# Nanobody substitutions against a bacterial tail fiber protein

The target is a bacterial tail fiber protein.

Target sequence: MKPFLGQIETFGFNFALRYWEKCEGQILQINNNTALFALLGTKYGGDGRTTFGLPDLRDDNSPLETPCIAIQGVFPSRH

Starting nanobody, numbered sequentially along the chain: EVQLVESGGGLVQAGGSLRLSCVASGIDLSLYVMAWYRQPPGNERDWVATILEGVINYADSVKGRFTVSRDNAKNTLYLQMNSLEPEDTATYYCWDIDNDIWGQGTLVTVSS

The predicted pose of the binder on its target:
């Protein structure tokens, strides 16, 4: 599967695939993730100078599902 | 060497409009993640907007009022600010995130 950067998918297993992270509100470094920062900004946290946040999509009503976000992938262009 | 130079700041009444410019030299700004930030007096810098490859993302506080655009022929990034409020008073900076280069900033003061 070739993800778009920032694509969110829900998986039936409890780990993230290579190039994905679980959506658990983690804080990432901007300098390693500049294109993802362009897509998310500081909407989900971070200081906006060195760090930004991932969404936290954990759902107590769906404990067997693992939402993940692609942290590497094809940049999603708009037409 | 890479330089970013902001201009267009000034004093404007609430409800007014202002257009900021960020002129780049030493790089083609269309190739990099570019951003607008602002620093209100006595506060930290806040993210305003980002642009990469025609994808523009805005902070919720400015969405619908501020518009980013780019003129590649002039190597210039713009911030069109409409419906200005006193809370928008800040020094506005452009930032080349990939190269970690900031401009010197331009002051915008919105009076009520």
């Amino acid at each position: 599967m070739k993800p778009f950067l920032g694509q969110i998918e829900t998986f039936g297993f409890n780990f993230a695939l290579r190039y994905w992270e679980k959506c658990e509100g983690q804080i990432l470094q901007i300098n390693n993730n500049t294109a993802l920062f362009a897509l998310l900004g500081t909407k989900y946290g971070g200081d906006g100078r060195t760090t930004f946040g991932l969404p936290d999509l954990r759902d107590d009503n769906s404990p067997l599902e693992t939402p993940c976000i692609a942290i590497q992938g094809v940049f999603p262009s708009r037409h | 060497e890479v330089q970013l130079v902001e201009s267009g700041g000034g004093l404007v009444q609430a409800g007014g409009s202002l257009r900021l410019s960020c002129v780049a030299s030493g790089i083609d700004l269309s190739l990099y993640v570019m951003a607008w930030y602002r620093q209100p007096p006595g506060n930290e810098r806040d993210w305003v907007a980002t642009i990469l490859e025609g994808v523009i993302n805005y902070a919720d506080s400015v969405k619908g009022r501020f518009t980013v655009s780019r003129d590649n022929a002039k190597n210039t990034l713009y911030l069109q600010m409409n419906s200005l409020e006193p809370e928008d008073t800040a020094t506005y900076y452009c930032w080349d995130i990939d190269n970690d280069i900031w401009g010197q900033g331009t002051l915008v003061t919105v009076s009520s």

Every structure and binding outcome here comes from prediction, and none has been measured.

## Leu52→Lys and Ile97→Asn

What happens when the binder takes Leu52→Lys in CDR2 and Ile97→Asn in CDR3?

Result: Computed binding goes down sharply. In the starting nanobody, Leu52 rests against target Ala35 and Phe75, and Ile97 against target Thr34 and Phe37. With polar replacements, the candidate cannot be placed reliably on the target. Lost hydrophobic contact is a likely cause, though this pair cannot show how much each substitution contributes.

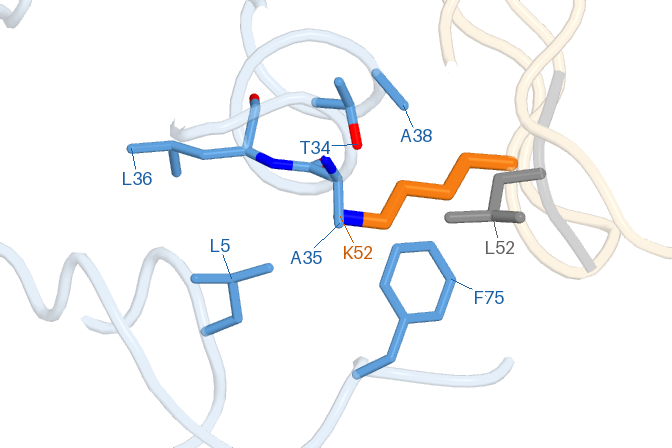
Leu52→Lys overlaid on the parent pose near target Ala35 and Phe75, with the old side chain gray, the new one orange and target residues blue. In every panel, a dashed line is a polar contact in that particular model; the text follows the consensus of the predictions, so the two can differ.

## Leu52→Arg and Asn57→Arg

How does the binder fare with two arginines in CDR2, Leu52→Arg and Asn57→Arg?

Result: The pair is predicted to be very damaging. Binder Leu52 originally touches target Ala35 and Phe75, while Asn57 hydrogen-bonds to the backbone of target Leu39. No dependable complex emerges for the candidate. Long, charged side chains may suit neither the nonpolar patch nor the close approach to the backbone.

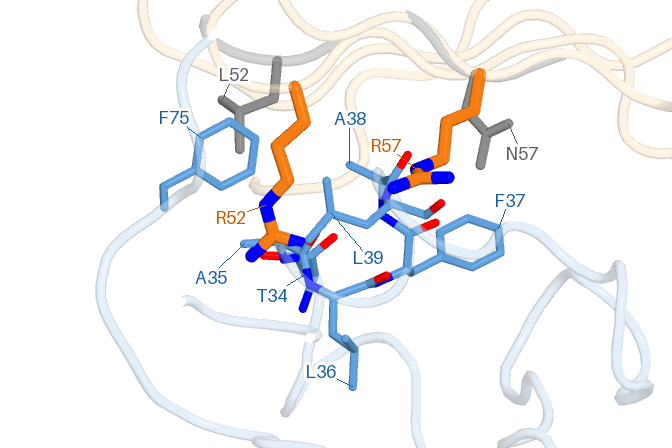
Leu52→Arg and Asn57→Arg overlaid on the parent pose, beside target Ala35, Leu39 and Phe75.

## Leu52→Lys

What does Leu52→Lys do by itself?

Result: Predicted affinity is far lower. Replacing the leucine that meets target Ala35 and Phe75 is enough to leave the binding mode uncertain. Burying a charge costs favorable interactions with water, and those target side chains offer nothing in compensation, which probably explains the loss.

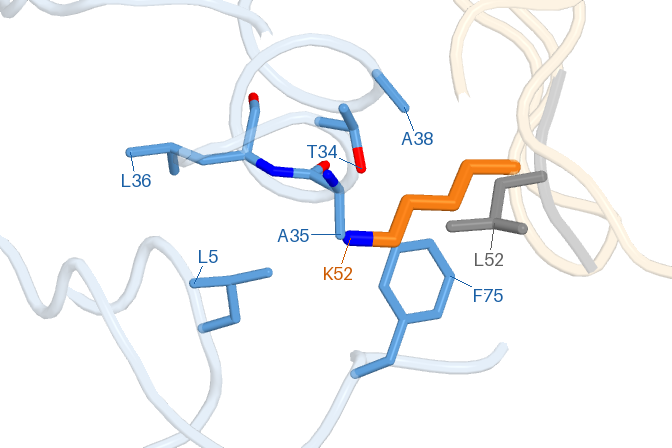
Leu52→Lys overlaid on the parent pose, near target Ala35, Ala38 and Phe75.

## Ile97→Arg

How does Ile97→Arg in CDR3 affect the binder?

Result: The calculation strongly disfavors it. Isoleucine supplies a compact hydrocarbon surface against Thr34 and Phe37, in a helical part of the target. With arginine, no trustworthy arrangement is found, perhaps because it is both too long and charged. The starting nanobody remains the parent sequence.

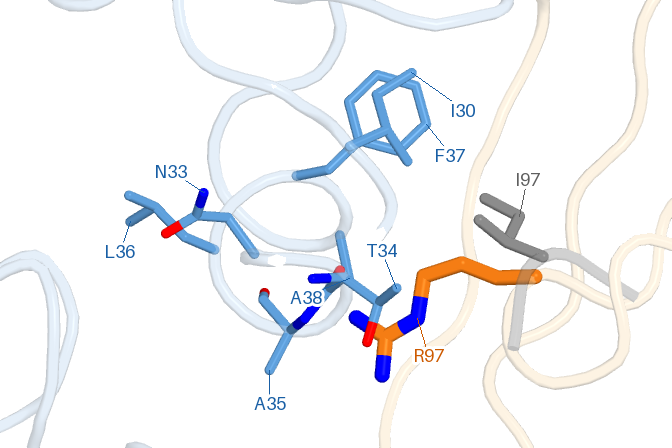
Ile97→Arg overlaid on the parent pose, near target Ile30, Thr34 and Phe37.

## Leu52→Tyr

What follows when Leu52→Tyr puts an aromatic ring in CDR2?

Result: Predicted affinity is higher, and Tyr52 enters the parent sequence. Tyrosine meets the same target residues as leucine, Ala35 and Phe75. Since the partners are unchanged, the gain may come from a better fit, with a broad, flat ring covering the alanine and lying against the phenylalanine.

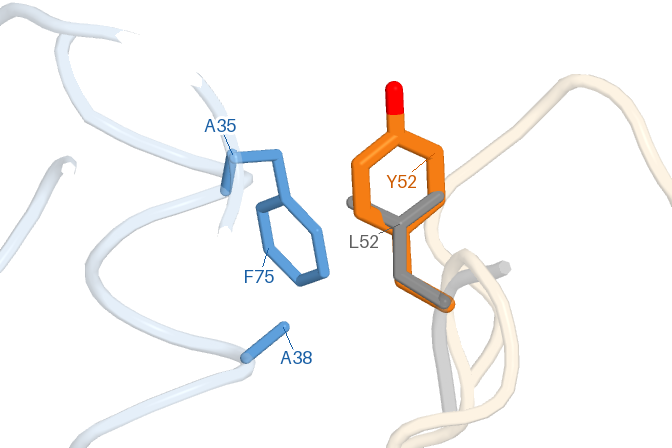
Leu52→Tyr with target Ala35, Ala38 and Phe75.

## Glu53→Leu and Ile56→Thr

What is the effect of combining Glu53→Leu and Ile56→Thr in CDR2?

Result: Computed binding goes up, and both substitutions are carried forward. Binder Glu53 touches target Phe75; Leu53 keeps that contact, adds target Ser77 and forms a backbone-to-backbone hydrogen bond with target Arg78. Binder position 56 has no persistent target contact before or after. Either substitution could be responsible, since a backbone bond depends on loop shape, which even a residue outside the interface can influence.

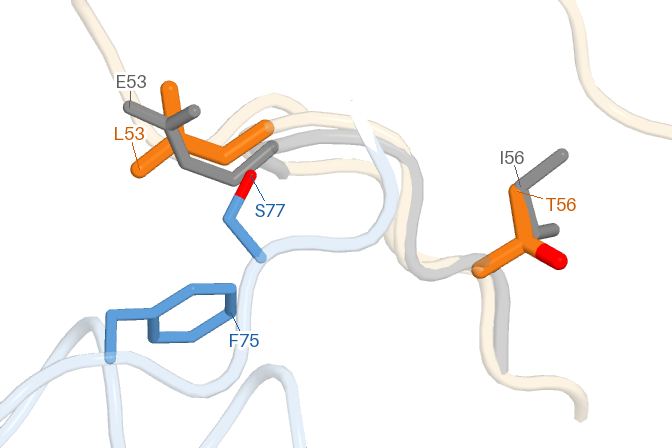
Glu53→Leu and Ile56→Thr with target Phe75 and Ser77.

## Val55→Met

How does the longer side chain of Val55→Met play out in CDR2?

Result: The substitution is disfavored by the calculation. Valine sits against target Phe75 and Arg78, and methionine keeps both while also reaching target Leu39. However, binder Leu53 loses its backbone bond to target Arg78. The extra length may shift the loop, costing more than the added contact returns.

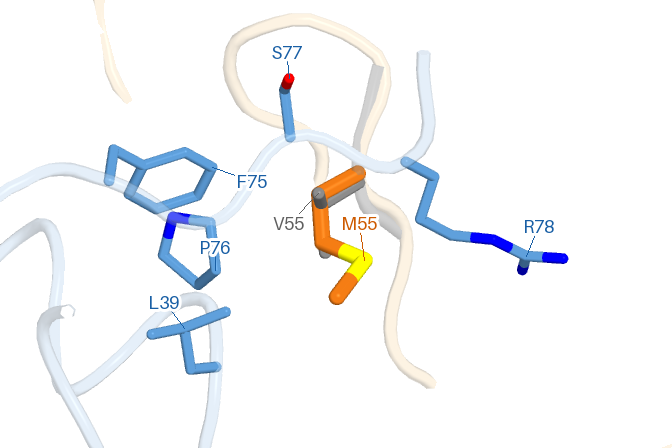
Val55→Met with target Leu39, Phe75 and Arg78.

## Ile97→Thr

What does Ile97→Thr, which exchanges one branched side chain for another, do in CDR3?

Result: Computed binding goes down. Isoleucine lies against target Thr34 and Phe37, whereas threonine only grazes Thr34. Being shorter and more polar, it seems unable to cover this patch, although the predicted penalty is milder than with arginine.

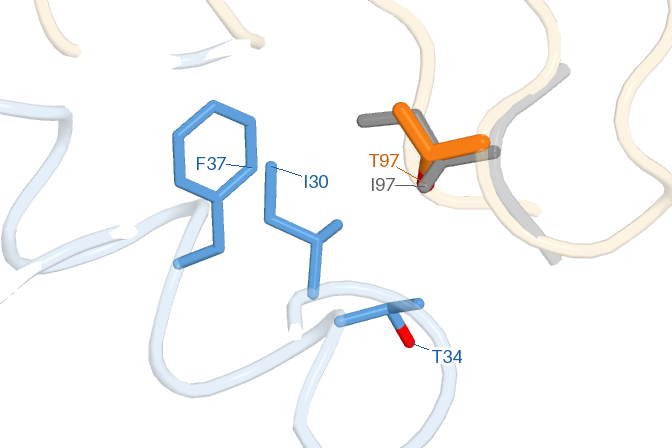
Ile97→Thr with target Ile30, Thr34 and Phe37.

## Tyr52→Thr

What happens when Tyr52→Thr swaps one hydroxyl-bearing CDR2 residue for another?

Result: This is predicted to be severely damaging. The ring that covers target Ala35 and Phe75 is gone, and the candidate has no well-defined placement. A hydroxyl on a short side chain appears to be no substitute for tyrosine's reach and nonpolar area.

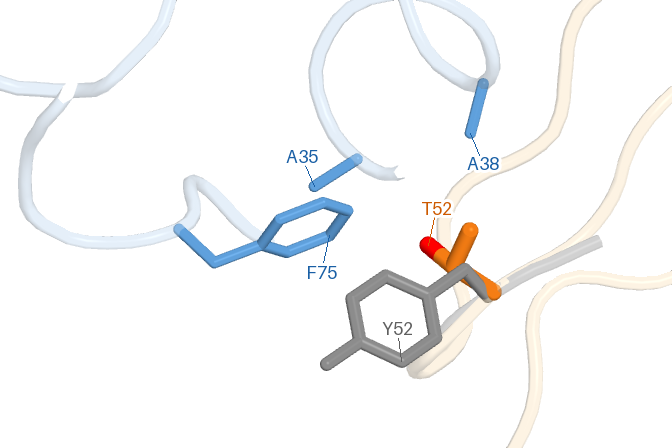
Tyr52→Thr with target Ala35, Ala38 and Phe75.

## Gly54→Thr

How does CDR2 respond when Gly54→Thr adds a side chain?

Result: Predicted affinity is lower. Glycine brushes target Arg78 and His79, and threonine makes similarly faint contact with target Ser77 and Arg78. Next door, the backbone bond from binder Leu53 to target Arg78 disappears. Glycine allows backbone angles that are costly for other residues, and the loop may need them to make that bond.

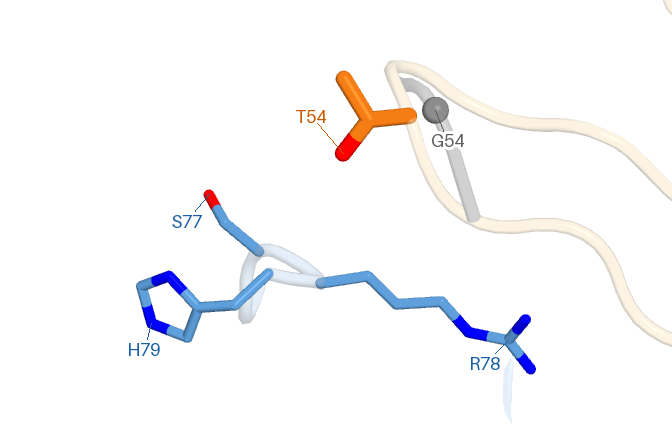
Gly54→Thr with target Ser77, Arg78 and His79.

## Val33→Asn

What comes of Val33→Asn in CDR1?

Result: Computed binding goes down steeply. In the parent sequence, valine nestles against target Thr34, a residue that binder Ile97 also touches. The asparagine candidate yields no reliable complex. Its amide may be stranded without hydrogen-bond partners in a place that suits hydrocarbon.

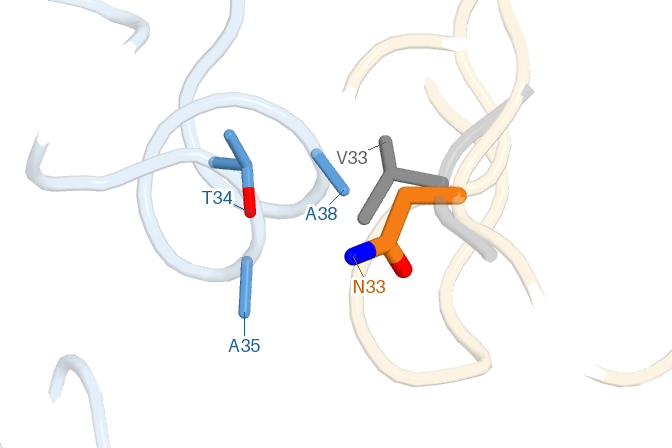
Val33→Asn overlaid on the parent pose, near target Thr34, Ala35 and Ala38.

## Asn57→Asp

What difference does Asn57→Asp make, turning a CDR2 amide into an acid?

Result: Predicted affinity is much lower. Asparagine hydrogen-bonds to the backbone of target Ala38 and Leu39, and with aspartate the binder's placement becomes uncertain. The two are nearly the same shape, but charged aspartate cannot donate a hydrogen bond to a backbone carbonyl. That suggests the target needs a donor here.

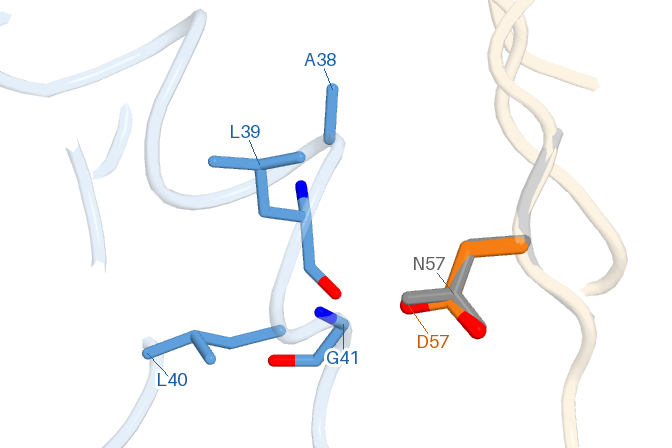
Asn57→Asp overlaid on the parent pose, beside target Ala38 and Leu39.

## Val33→Ala and Val55→Ile

How do Val33→Ala in CDR1 and Val55→Ile in CDR2 behave together?

Result: The pair is heavily disfavored by the calculation. Binder Val33 normally contacts target Thr34, and Val55 contacts target Phe75 and Arg78; the candidate's own contacts cannot be assigned with confidence. Alanine might leave a gap, or isoleucine might crowd the loop, but the effects are not separated. Staying hydrophobic is evidently not enough.

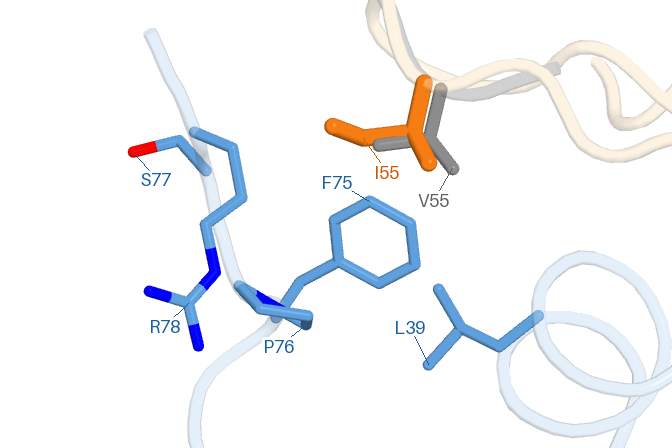
Val55→Ile with target Leu39, Phe75 and Arg78.

## Gly54→Leu

What does a hydrophobic side chain, Gly54→Leu, do at this CDR2 position?

Result: It is predicted to be damaging. Glycine's light contact with target Arg78 and His79 dwindles to a glancing touch on His79, and binder Leu53 again loses its backbone bond to target Arg78. Polar threonine and nonpolar leucine have the same effect, which points to a need for glycine's flexibility or small size.

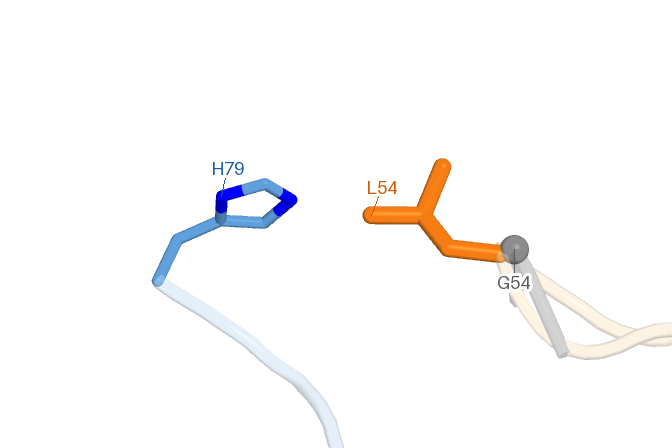
Gly54→Leu with target His79.

## Leu53→Trp

How does the binder do with a large ring in CDR2, Leu53→Trp?

Result: Computed binding goes down. Tryptophan retains leucine's contact with target Phe75, but gives up target Ser77 and the backbone bond to target Arg78. Its bulk may keep the end of the target chain from settling against the loop.

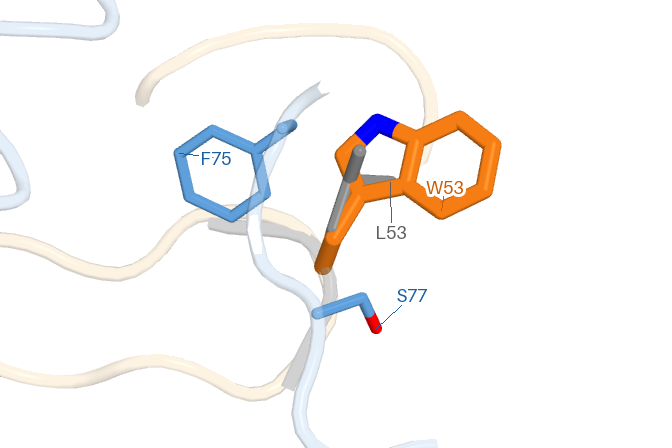
Leu53→Trp with target Phe75 and Ser77.

## Leu53→Glu

What happens when Leu53→Glu restores the starting residue, with binder Thr56 still in place?

Result: The substitution is predicted to be tolerated, with computed binding about level, and the parent sequence keeps Leu53. Like leucine, glutamate touches target Phe75 and Ser77 and makes the backbone bond to target Arg78. Leucine is therefore not required for those contacts. The earlier gain may owe more to Ile56→Thr, perhaps through loop shape.

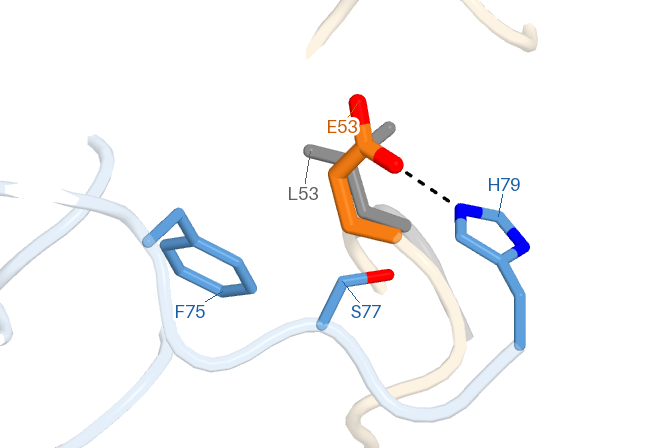
Leu53→Glu with target Phe75, Ser77 and His79.

## Trp95→Tyr

What is the effect of Trp95→Tyr at the base of CDR3?

Result: It is predicted to be advantageous, and Tyr95 joins the parent sequence. Tryptophan only skims target Arg49, and tyrosine makes no lasting target contact. In the binder framework, Trp47 comes to rest against target Gly48, while Tyr37 loses its packing there. A smaller ring may let this surface settle differently, but the contacts do not clearly explain the gain.

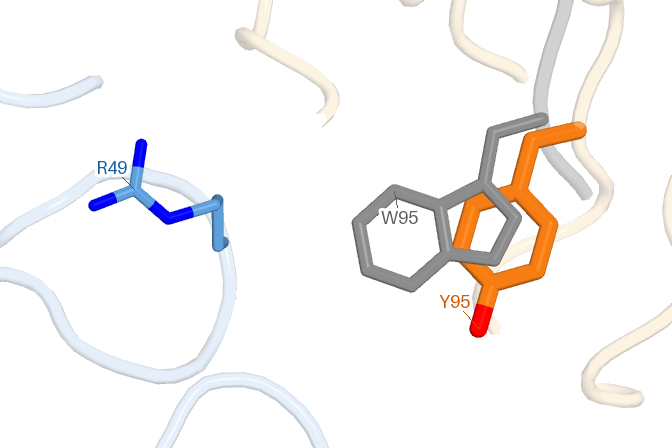
Trp95→Tyr with target Arg49.

## Asn57→Ser and Ile97→Gln

How does a candidate with Asn57→Ser in CDR2 and Ile97→Gln in CDR3 compare?

Result: Its predicted affinity is far lower. The substitutions replace both the amide bonded to the backbone of target Ala38 and Leu39 and the hydrocarbon against target Thr34 and Phe37, and no convincing complex results. Serine may be too short and glutamine too polar, though neither is tested alone.

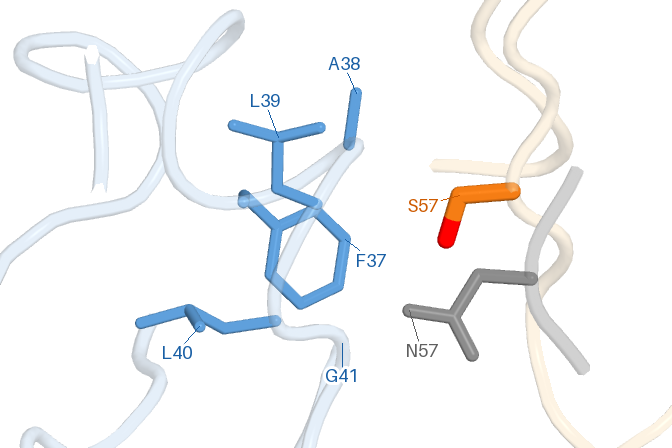
Asn57→Ser with target Ala38, Leu39 and Gly41.

## Tyr52→Ile

What does Tyr52→Ile, a branched hydrophobic replacement, do in CDR2?

Result: The calculation disfavors it by a wide margin. Isoleucine still reaches target Phe75 but loses tyrosine's contact with target Ala35. Binder Thr50 gains contact with target Ala38, while the backbone bond between binder Leu53 and target Arg78 breaks. Leucine and tyrosine both span target Ala35 and Phe75, so shape and reach seem to matter alongside hydrophobicity.

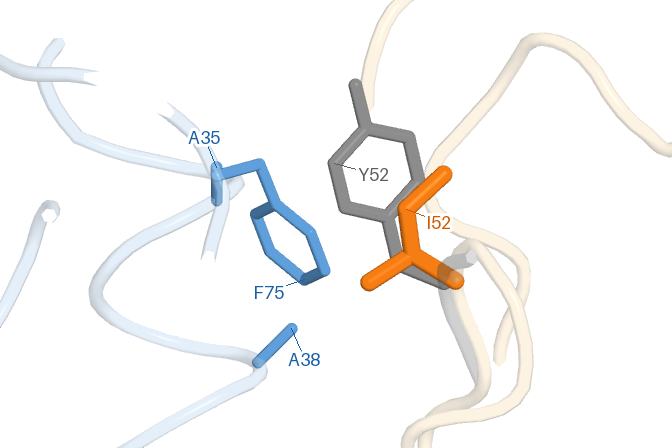
Tyr52→Ile with target Ala35, Ala38 and Phe75.

## The resulting design

The best design overall carries Leu52→Tyr, Glu53→Leu, Ile56→Thr and Trp95→Tyr. Its predicted affinity is far higher than that of the starting nanobody, and its interface is modelled with confidence.

Final sequence: EVQLVESGGGLVQAGGSLRLSCVASGIDLSLYVMAWYRQPPGNERDWVATIYLGVTNYADSVKGRFTVSRDNAKNTLYLQMNSLEPEDTATYYCYDIDNDIWGQGTLVTVSS

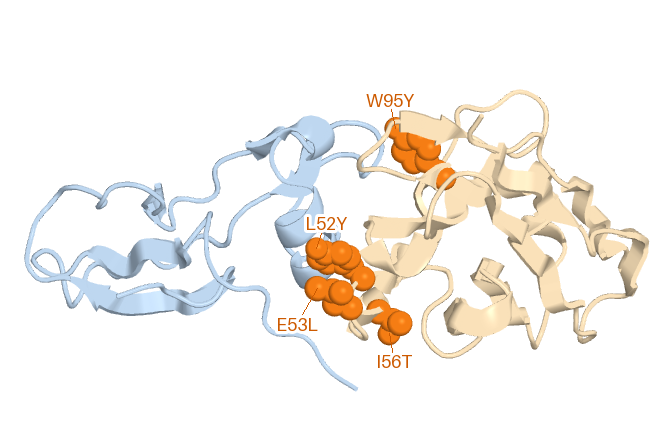
The whole final complex, with the target pale blue, the binder pale orange and side chains that differ from the start as orange spheres.

## What this target wants from a binder

The predictions favor well-fitted nonpolar contact with the target's helical surface. Binder Val33 meets target Thr34, binder Ile97 covers target Thr34 and Phe37, and binder Tyr52, the best residue tried at its position, bridges target Ala35 and Phe75. At binder position 57 they favor asparagine, whose neutral amide bonds to the backbone of target Ala38 and Leu39.

They also favor a CDR2 shape that allows a backbone bond from binder position 53 to target Arg78. In the binder, that goes with leucine or glutamate at 53, glycine at 54, valine at 55 and threonine at 56. Tyrosine is preferred to tryptophan at binder position 95, apparently for indirect reasons.

Other contacts in the final model are untested by substitution. Binder Glu44 and Asp46 form salt bridges with target Arg49, binder Tyr37 and Asp98 hydrogen-bond to target Gly48 and Thr34 respectively, and binder Trp47 and Thr50 lie against target Phe37.

In the binder, the predictions argue against lysine or a β-branched residue at 52, polar or charged replacements at 33 and 97, an acid at 57, and added bulk at 53 to 55.